# Fitting a nanobody to a charged and greasy patch on a MetQ/NlpA protein

The site poses a problem of mixed chemistry. Leucines and an isoleucine lie among arginines and acidic residues, where helices meet a strand. A binder has to cover the nonpolar surface and satisfy the strand's backbone without stranding a charge. The target is a bacterial ABC transporter substrate-binding protein of the MetQ/NlpA family.

Target sequence: MKTLLRLAQAAGVLLALTANAVADEPLKIATSAGPVGQLAAFAAKLAKDKGQDVKIVELSDWVALNEVVNSGDVDANLFQHATYLAIQNKQRGFNLVQVDKVGVIAPVGLFSKKIKSLDEIKPGDSVAIPNEPLNGARGLILLERAGLIKLTPGKGFSVSRFDHREPQEPEDRRTRSGPDLSLARRRHAALVNITYLIPAGGDPKSALLIDRTVDDGLVLRFTARPDKKDDPRLKAFIQVFNSPEVKKFIENKLPAFIPAGFSS

Starting nanobody: QVQLQESGGGLVQAGGSLRLSCAASGSVIRINKAGWYRQAPGKLRELVAAITSTGRTDYADSVKGRFTISRDNAKNTVYLQMNSLKAEDTAVYYCNALVRLSGINAGYWGQGTQVTVSS

Modelled complex:
């Protein structure tokens, strides 16, 4: 009787200890390098103050960010909007899902090392365009609104080309000297998403034009495997992320980034 | 925070009229060039009408003579008067504008307003 009761009490304590060990195991979040990594690291610091360990892993290779979530090497990532995820799921055979509506929008802007004003752009001058179709479309419409190009009225133009689920090249080309910034040095100007600009040493405040559209389809959101989307550690971290402190950090410390989906 | 808010959509019979509004809110100095786009189910979004800061306009051939884009700079608002509506005008209509803020010209889209033309 006493031996069976002590074994039952030891099993109960062991289950509590193993449950606590699982609950205390660090949540791992992969991010794109630079500003999104800084954002996630700030949120991880706040989580630490509340007793949660969160490990942020920055990757410069955006192709790898979904692979490490799919393999289970990390629990989730933060770097992508829904359109990019849908293409990667189809191309790679993944079934990853976005978790929660909270996140951040990274604008596309027009930048130049040669000029300081839109008036310096003349007919026949070249402007580099992102090879990623969503950012390319955002940029072309921005140029048209600025009077730098003319879109023919009545001709269709896809603002959300990714809604057609076309395959896309990886967006991170910085291993080849950052082609958008490289083209800006050689050309009169370039359209650049600020997620690429900032790690390459550019200043978002130098934009000649910027697209500040707020749309659910542009929000960079947490992404996880379907069987991990309800992980209590992830939900707890997202609650910390969805806070006034994180929103203020975006507004004050991440120039040009736009908080989206925050509760307050 | 700056937003473009469309209004004035709805259900209308063919031959009828609607007036869409696009109001810029927030710390907006002015609207520069603006335009109305539309997107029907299964089709690409197309530019329907545009207006410059000085009031010059341009239209898709399919709407010339029926639609009029205008602006009220004091209200930071752009309008699309749609007359003689046809079933083929059924779409979600979006406002897009380049807006002058302190220190930058920034592009915005509205959320869209549905226009449905019944026979």
């Amino acid at each position: 009787m006493k031996t069976l009761l002590r074994l039952a009490q030891a099993a109960g304590v062991l289950l509590a200890l193993t449950a606590n060990a699982v609950a205390d195991e660090p949540l791992k979040i992969a991010t794109s390098a630079g500003p999104v990594g800084q954002l996630a690291a700030f949120a991880a610091k706040l989580a630490k103050d509340k007793g949660q360990d969160v490990k942020i892993v920055e990757l410069s290779d955006w192709v790898a960010l979904n692979e490490v979530v799919n393999s289970g090497d990390v629990d989730a990532n933060l770097f992508q909007h829904a359109t990019y995820l849908a293409i990667q799921n189809k191309q790679r055979g993944f079934n990853l899902v976005q978790v929660d509506k909270v996140g951040v929008i990274a604008p596309v802007g027009l930048f130049s090392k040669k000029i300081k004003s839109l008036d310096e752009i003349k007919p026949g001058d070249s402007v580099a365009i992102p090879n990623e179709p969503l950012n390319g479309a955002r940029g072309l419409i921005l140029l048209e609104r600025a009077g730098l190009i003319k879109l023919t009225p009545g001709k269709g133009f896809s603002v959300s080309r990714f809604d057609h689920r076309e395959p896309q090249e990886p967006e991170d080309r910085r291993t080849r000297s950052g082609p958008d910034l490289s083209l800006a040095r050689r050309r009169h100007a370039a359209l650049v998403n600020i997620t690429y600009l900032i790690p390459a040493g550019g200043d978002p405040k130098s934009a000649l034009l910027i697209d500040r559209t707020v749309d659910d389809g542009l929000v960079l959101r947490f992404t996880a495997r379907p069987d991990k989307k309800d992980d209590p550690r992830l939900k707890a971290f997202i609650q910390v992320f969805n806070s006034p402190e994180v929103k203020k950090f975006i507004e004050n410390k991440l120039p040009a980034f736009i908080p989206a989906g925050f509760s307050s | 925070q700056v937003q473009l808010q469309e209004s004035g959509g709805g259900l209308v019979q063919a031959g009828g009229s609607l007036r869409l509004s696009c109001a810029a809110s927030g710390s907006v100095i002015r609207i520069n060039k603006a335009g109305w786009y539309r997107q029907a189910p299964g089709k690409l979004r197309e530019l329907v009408a545009a207006i410059t800061s000085t009031g010059r306009t341009d239209y898709a051939d399919s709407v010339k003579g029926r639609f009029t884009i205008s602006r009220d700079n004091a209200k930071n608002t752009v309008y699309l008067q749609m007359n003689s509506l046809k079933a083929e005008d059924t779409a979600v209509y979006y406002c897009n504008a380049l807006v002058r803020l302190s220190g930058i010209n920034a592009g915005y889209w509205g959320q869209g307003t549905q226009v449905t033309v019944s026979s």

Numbering is sequential along each chain, with no antibody scheme. Every structure and verdict here comes from prediction, and no affinity has been measured.

At the start, the binder's CDR3 pairs with the target backbone, N105 hydrogen-bonding to I210 and G107 to I210 and R212. Binder K33 forms a salt bridge with target E144, while binder Y37 and N96 hydrogen-bond to target R145. Each round makes substitutions in the reference, meaning the best design so far.

## Round 1: K33->D, N105->F, G107->Y

Honestly, this mutant looks like a large step backward in the prediction. It cannot be placed reliably, so there are no new contacts to read. Aspartate at CDR1 position 33 would face target E144 with a like charge, and two rings arrive where CDR3 pairs with the strand. Any of these could be responsible.

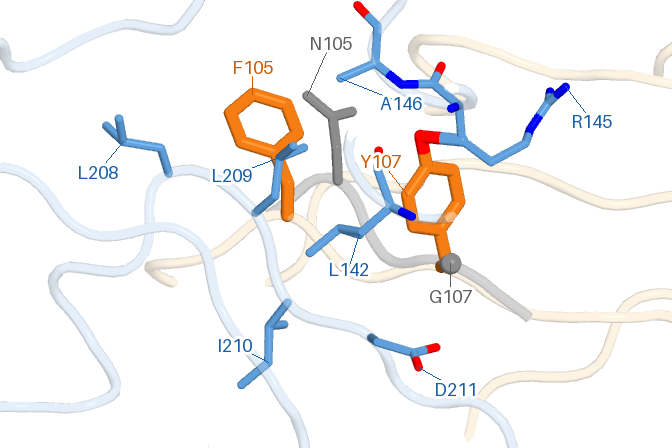
G107->Y and N105->F near target L142, R145, L209 and I210, with old side chains gray, new ones orange and target residues blue. Throughout, dashed lines are the polar contacts of just the one model drawn; some don't hold up in repeat predictions, and the text doesn't count them.

## Round 2: I104->E, G107->L

Against the target, this form is predicted to perform better than the reference, and replaces it. Binder position 104 trades nonpolar contact with target A207 and I210 for a salt bridge to R212. L107 keeps the glycine's backbone bonds and adds a side chain against target I141, L142, R145 and D211. Elsewhere, binder W109 gains a hydrogen bond to target T213, and binder E46 leaves target G154. Both substitutions make chemical sense, but their contributions cannot be separated.

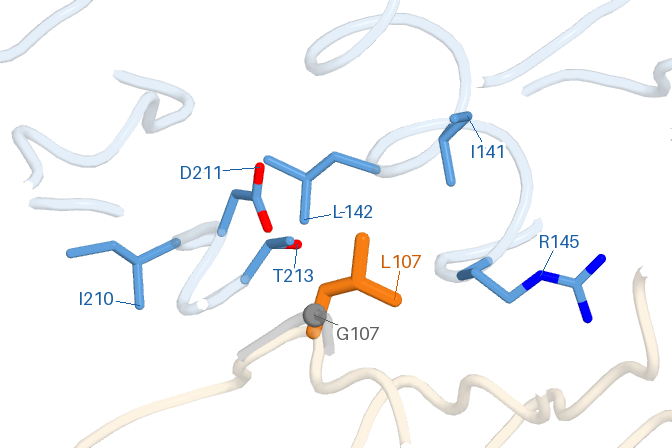
G107->L among target I141, L142, R145 and D211.

## Round 3: N105->V, A106->V, L107->F

The sequence containing these substitutions is expected to bind far more loosely. No dependable complex emerges. All three lie in the strand-pairing stretch of CDR3, where phenylalanine may fit poorly into the leucine's space against target L142 and R145, though either valine could also contribute.

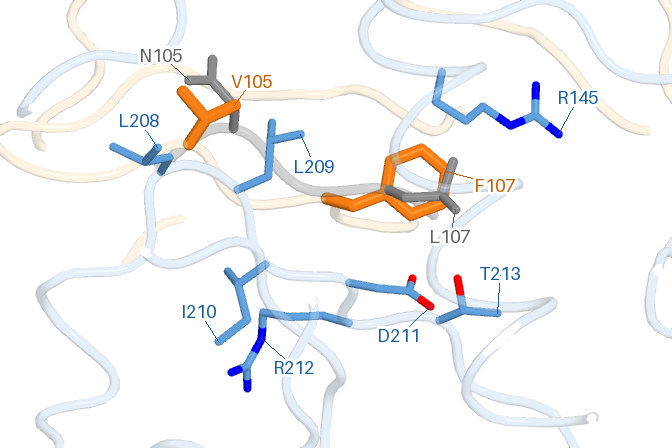
L107->F and N105->V beside target R145, L209 and I210.

## Round 4: I29->L, G103->D, N105->V

This mutant looks like an improvement in the prediction and becomes the reference. Binder positions 29 in CDR1 and 103 in CDR3 make no steady target contact before or after. V105 keeps the backbone bond to target I210 and now leans against L209, while binder E46 regains target G154. Valine suits both strand geometry and a leucine neighbour, making it the likeliest contributor, although the other two could act indirectly.

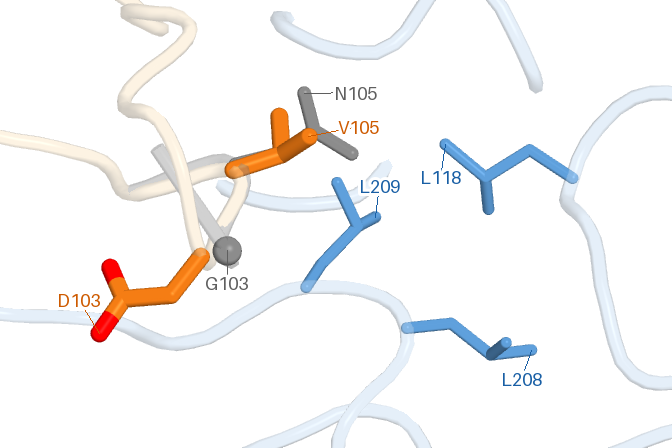
N105->V and G103->D with target L118, L208 and L209.

## Round 5: G35->D, L98->Y

This form is predicted to perform far worse than the reference. Its placement is unresolved. In the reference, binder G35 in CDR1 only grazes target R145, and L98 in CDR3 nestles against R145, A146 and L209. Aspartate near arginine sounds attractive, but there may be too little room for it, or for the tyrosine.

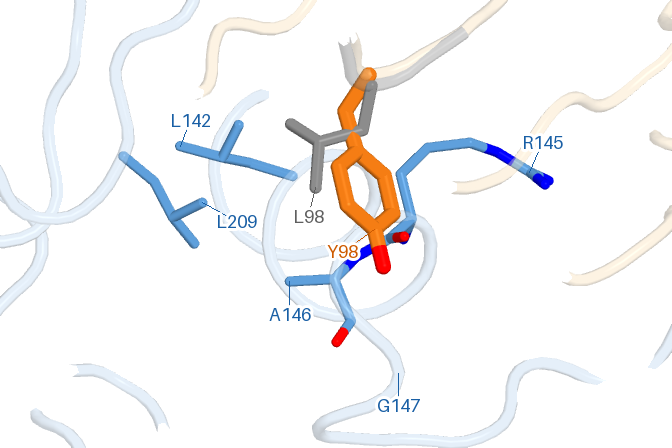
L98->Y laid onto the reference pose, near target R145, A146 and L209.

## Round 6: L107->I

The sequence containing L107->I is expected to bind much more loosely. Isoleucine keeps the backbone bonds to target I210 and R212 and still touches L142 and R145, losing only D211. That small difference hardly explains so large a drop. Since the residues are isomers, I infer that shape matters: branching next to the backbone may fit less well than branching one carbon farther out.

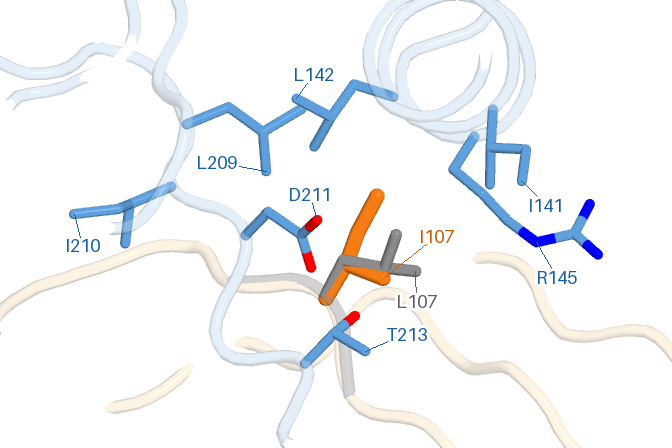
L107->I among target L142, R145, I210 and D211.

## Round 7: G35->A, V105->Y, L107->T

Honestly, the prediction makes this mutant look like a major setback. No trustworthy binding mode appears. Threonine repeats isoleucine's early branching at binder position 107, with less nonpolar surface for target L142. The added methyl near target R145 and the ring beside L209 remain suspects too.

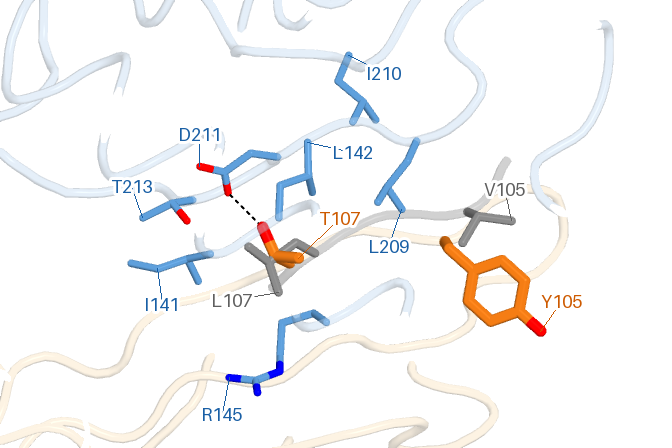
L107->T and V105->Y near target L142, R145 and L209.

## Round 8: L98->Y, V105->S, Y108->M

Against the target, this form is computed to fare far worse than the reference. The model cannot settle on a complex. Serine offers target L209 less nonpolar surface, and methionine removes the ring lying against target R212. Tyrosine at binder position 98 recurs from round 5, which suggests crowding without isolating it.

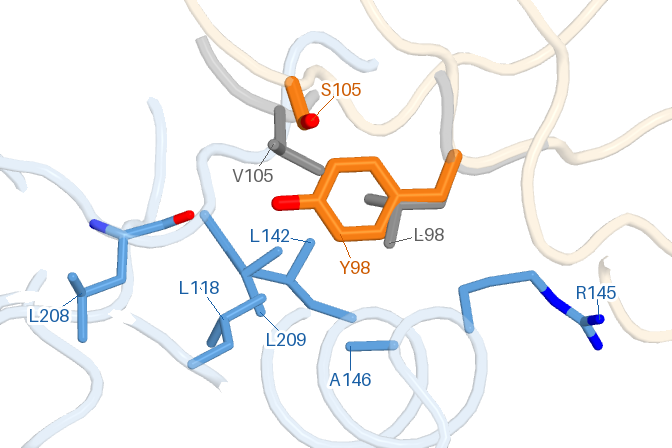
L98->Y and V105->S laid onto the reference pose, near target R145, A146 and L209.

## Round 9: L98->V

The sequence containing L98->V is predicted to bind more tightly and becomes the reference. Valine stays against target R145 and L209 but lets go of A146, and binder K33 gains a hydrogen bond to the backbone of target E144. This gain belongs to one substitution. A smaller side chain perhaps lets the surfaces seat better, which also fits the tyrosine results.

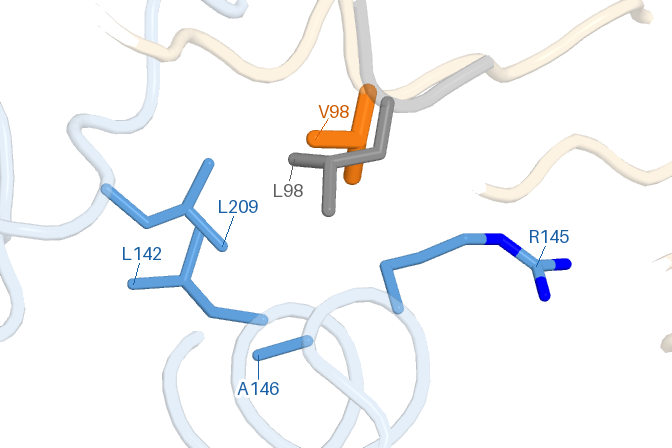
L98->V beside target L142, R145, A146 and L209.

## Round 10: A106->F, L107->W

This mutant looks like a long step backward in the prediction. It yields no credible pose. Binder A106 only brushes target L209, I210 and R212, but light contact need not mean spare room. Adjacent large rings may keep CDR3 from reaching the strand.

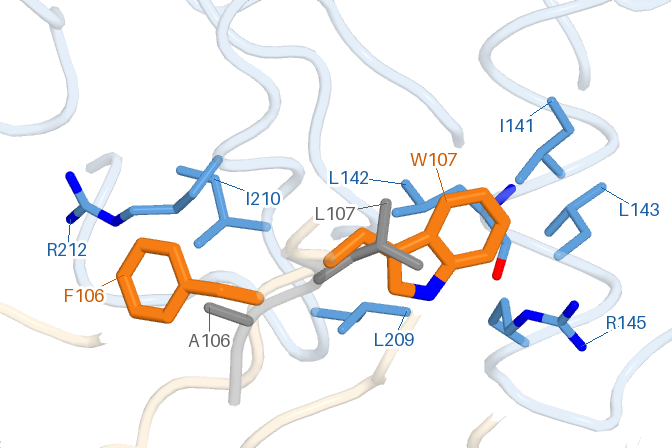
L107->W and A106->F laid onto the reference pose, near target L142, R145, I210 and R212.

## Round 11: L107->F, Y108->P

This form is predicted to perform much worse than the reference. Its position on the target is uncertain. Phenylalanine again displaces the binder's leucine, while proline removes the ring against target R212 and constrains the backbone right beside the pairing hydrogen bonds. Either could disrupt the fit.

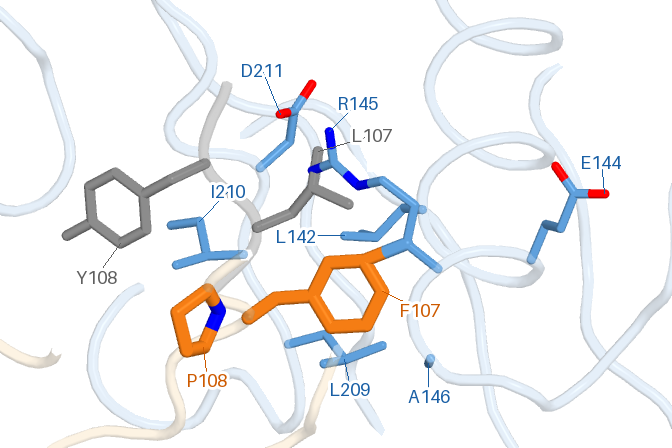
L107->F and Y108->P near target L142, R145, I210 and D211.

## Round 12: N96->M, Y108->R

The sequence containing this CDR3 pair is expected to bind more tightly and takes over as the reference. M96 gives up the hydrogen bond to target R145 but stays against it, plausibly along its aliphatic stem. R108 still lies against target R212, despite their like charges.

The pose also shifts. Binder K33 loses its salt bridge and hydrogen bond to target E144, escapes the positive charge of R145, and meets G147. Binder V98 now touches target A146, and binder W109 reaches target R145. The benefit may come from this reseating, and neither substitution can claim it alone.

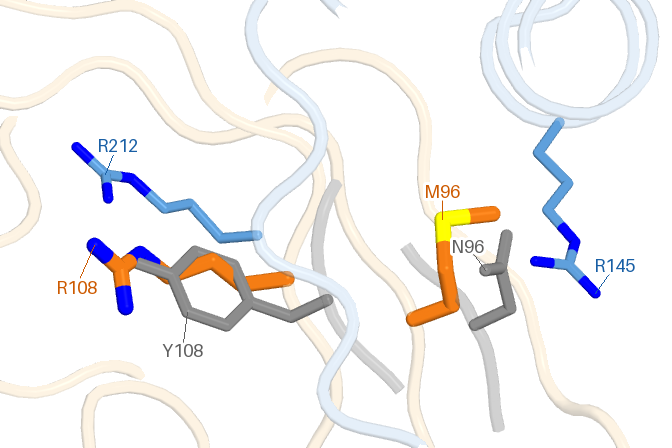
N96->M and Y108->R with target R145 and R212.

## Round 13: V98->R, L107->N

Honestly, this mutant looks like a large loss in the prediction. No reliable arrangement is found. Arginine brings length and charge to where the binder's valine meets target A146 and L209, and asparagine offers a polar amide to L142. Both plausibly spoil nonpolar contacts.

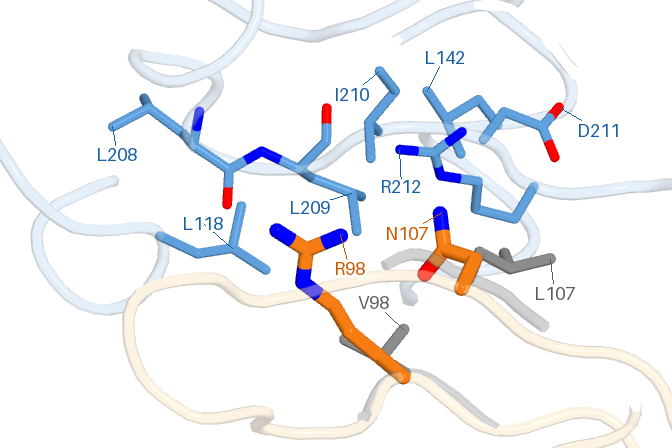
L107->N and V98->R laid onto the reference pose, near target L142, L209 and I210.

## Round 14: V105->W, L107->W, R108->N

Against the target, this form is modelled as far worse than the reference. The complex is poorly defined. Tryptophans now occupy both binder positions whose backbones bond to target I210, and asparagine shortens the side chain against R212. Crowding is a reasonable but untested explanation.

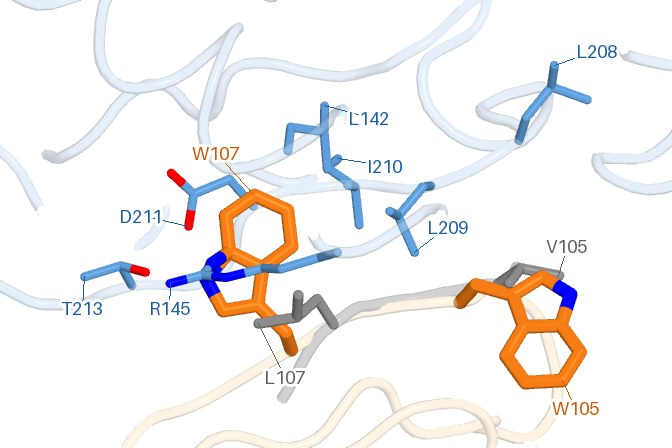
L107->W and V105->W near target L142, R145, L209 and I210.

## Round 15: E104->M, A106->M, L107->V

The sequence containing these substitutions is predicted to bind far more loosely. Again no convincing pose results. The binder loses the acid that pairs with target R212, gains bulk beside the strand, and has an early-branching residue at 107, as in round 6. The blame cannot be apportioned.

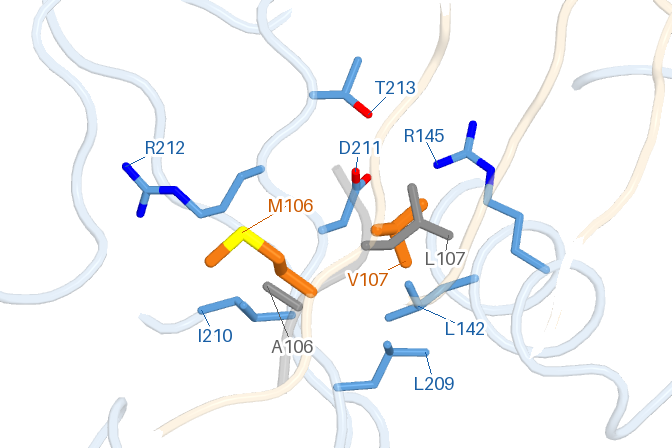
L107->V and A106->M near target L142, R145, I210 and R212.

## What this target wants from a binder

The best design comes from round 12 and carries I29->L, N96->M, L98->V, G103->D, I104->E, N105->V, G107->L and Y108->R. It is predicted to be far better than the start, with a confidently modelled interface.

Final nanobody: QVQLQESGGGLVQAGGSLRLSCAASGSVLRINKAGWYRQAPGKLRELVAAITSTGRTDYADSVKGRFTISRDNAKNTVYLQMNSLKAEDTAVYYCMAVVRLSDEVALRWGQGTQVTVSS

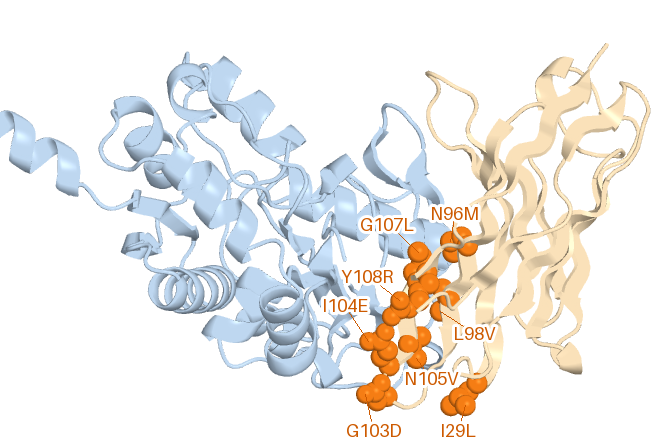
The final complex, with the target pale blue, the binder pale orange and side chains that differ from the start as orange spheres.

The predictions favor a CDR3 that pairs with the target backbone, through binder position 105 to I210 and position 107 to I210 and R212. At 107 they favor leucine, lying against target L142 and R145; even its isomer fares much worse. At 98 they favor a small nonpolar residue, valine over leucine, near target A146 and L209.

Supported only in combination are the binder's valine at 105, glutamate at 104 pairing with target R212, methionine at 96 against R145, and arginine at 108 alongside R212. The binder's framework W109 completes the interface against target R145 and T213.

The predictions argue against rings at binder positions 98 and 105 to 107, polar or early-branching residues at 107, and enlarging G35 or A106. Apart from isoleucine at 107, these warnings all come from combined substitutions and remain inferences.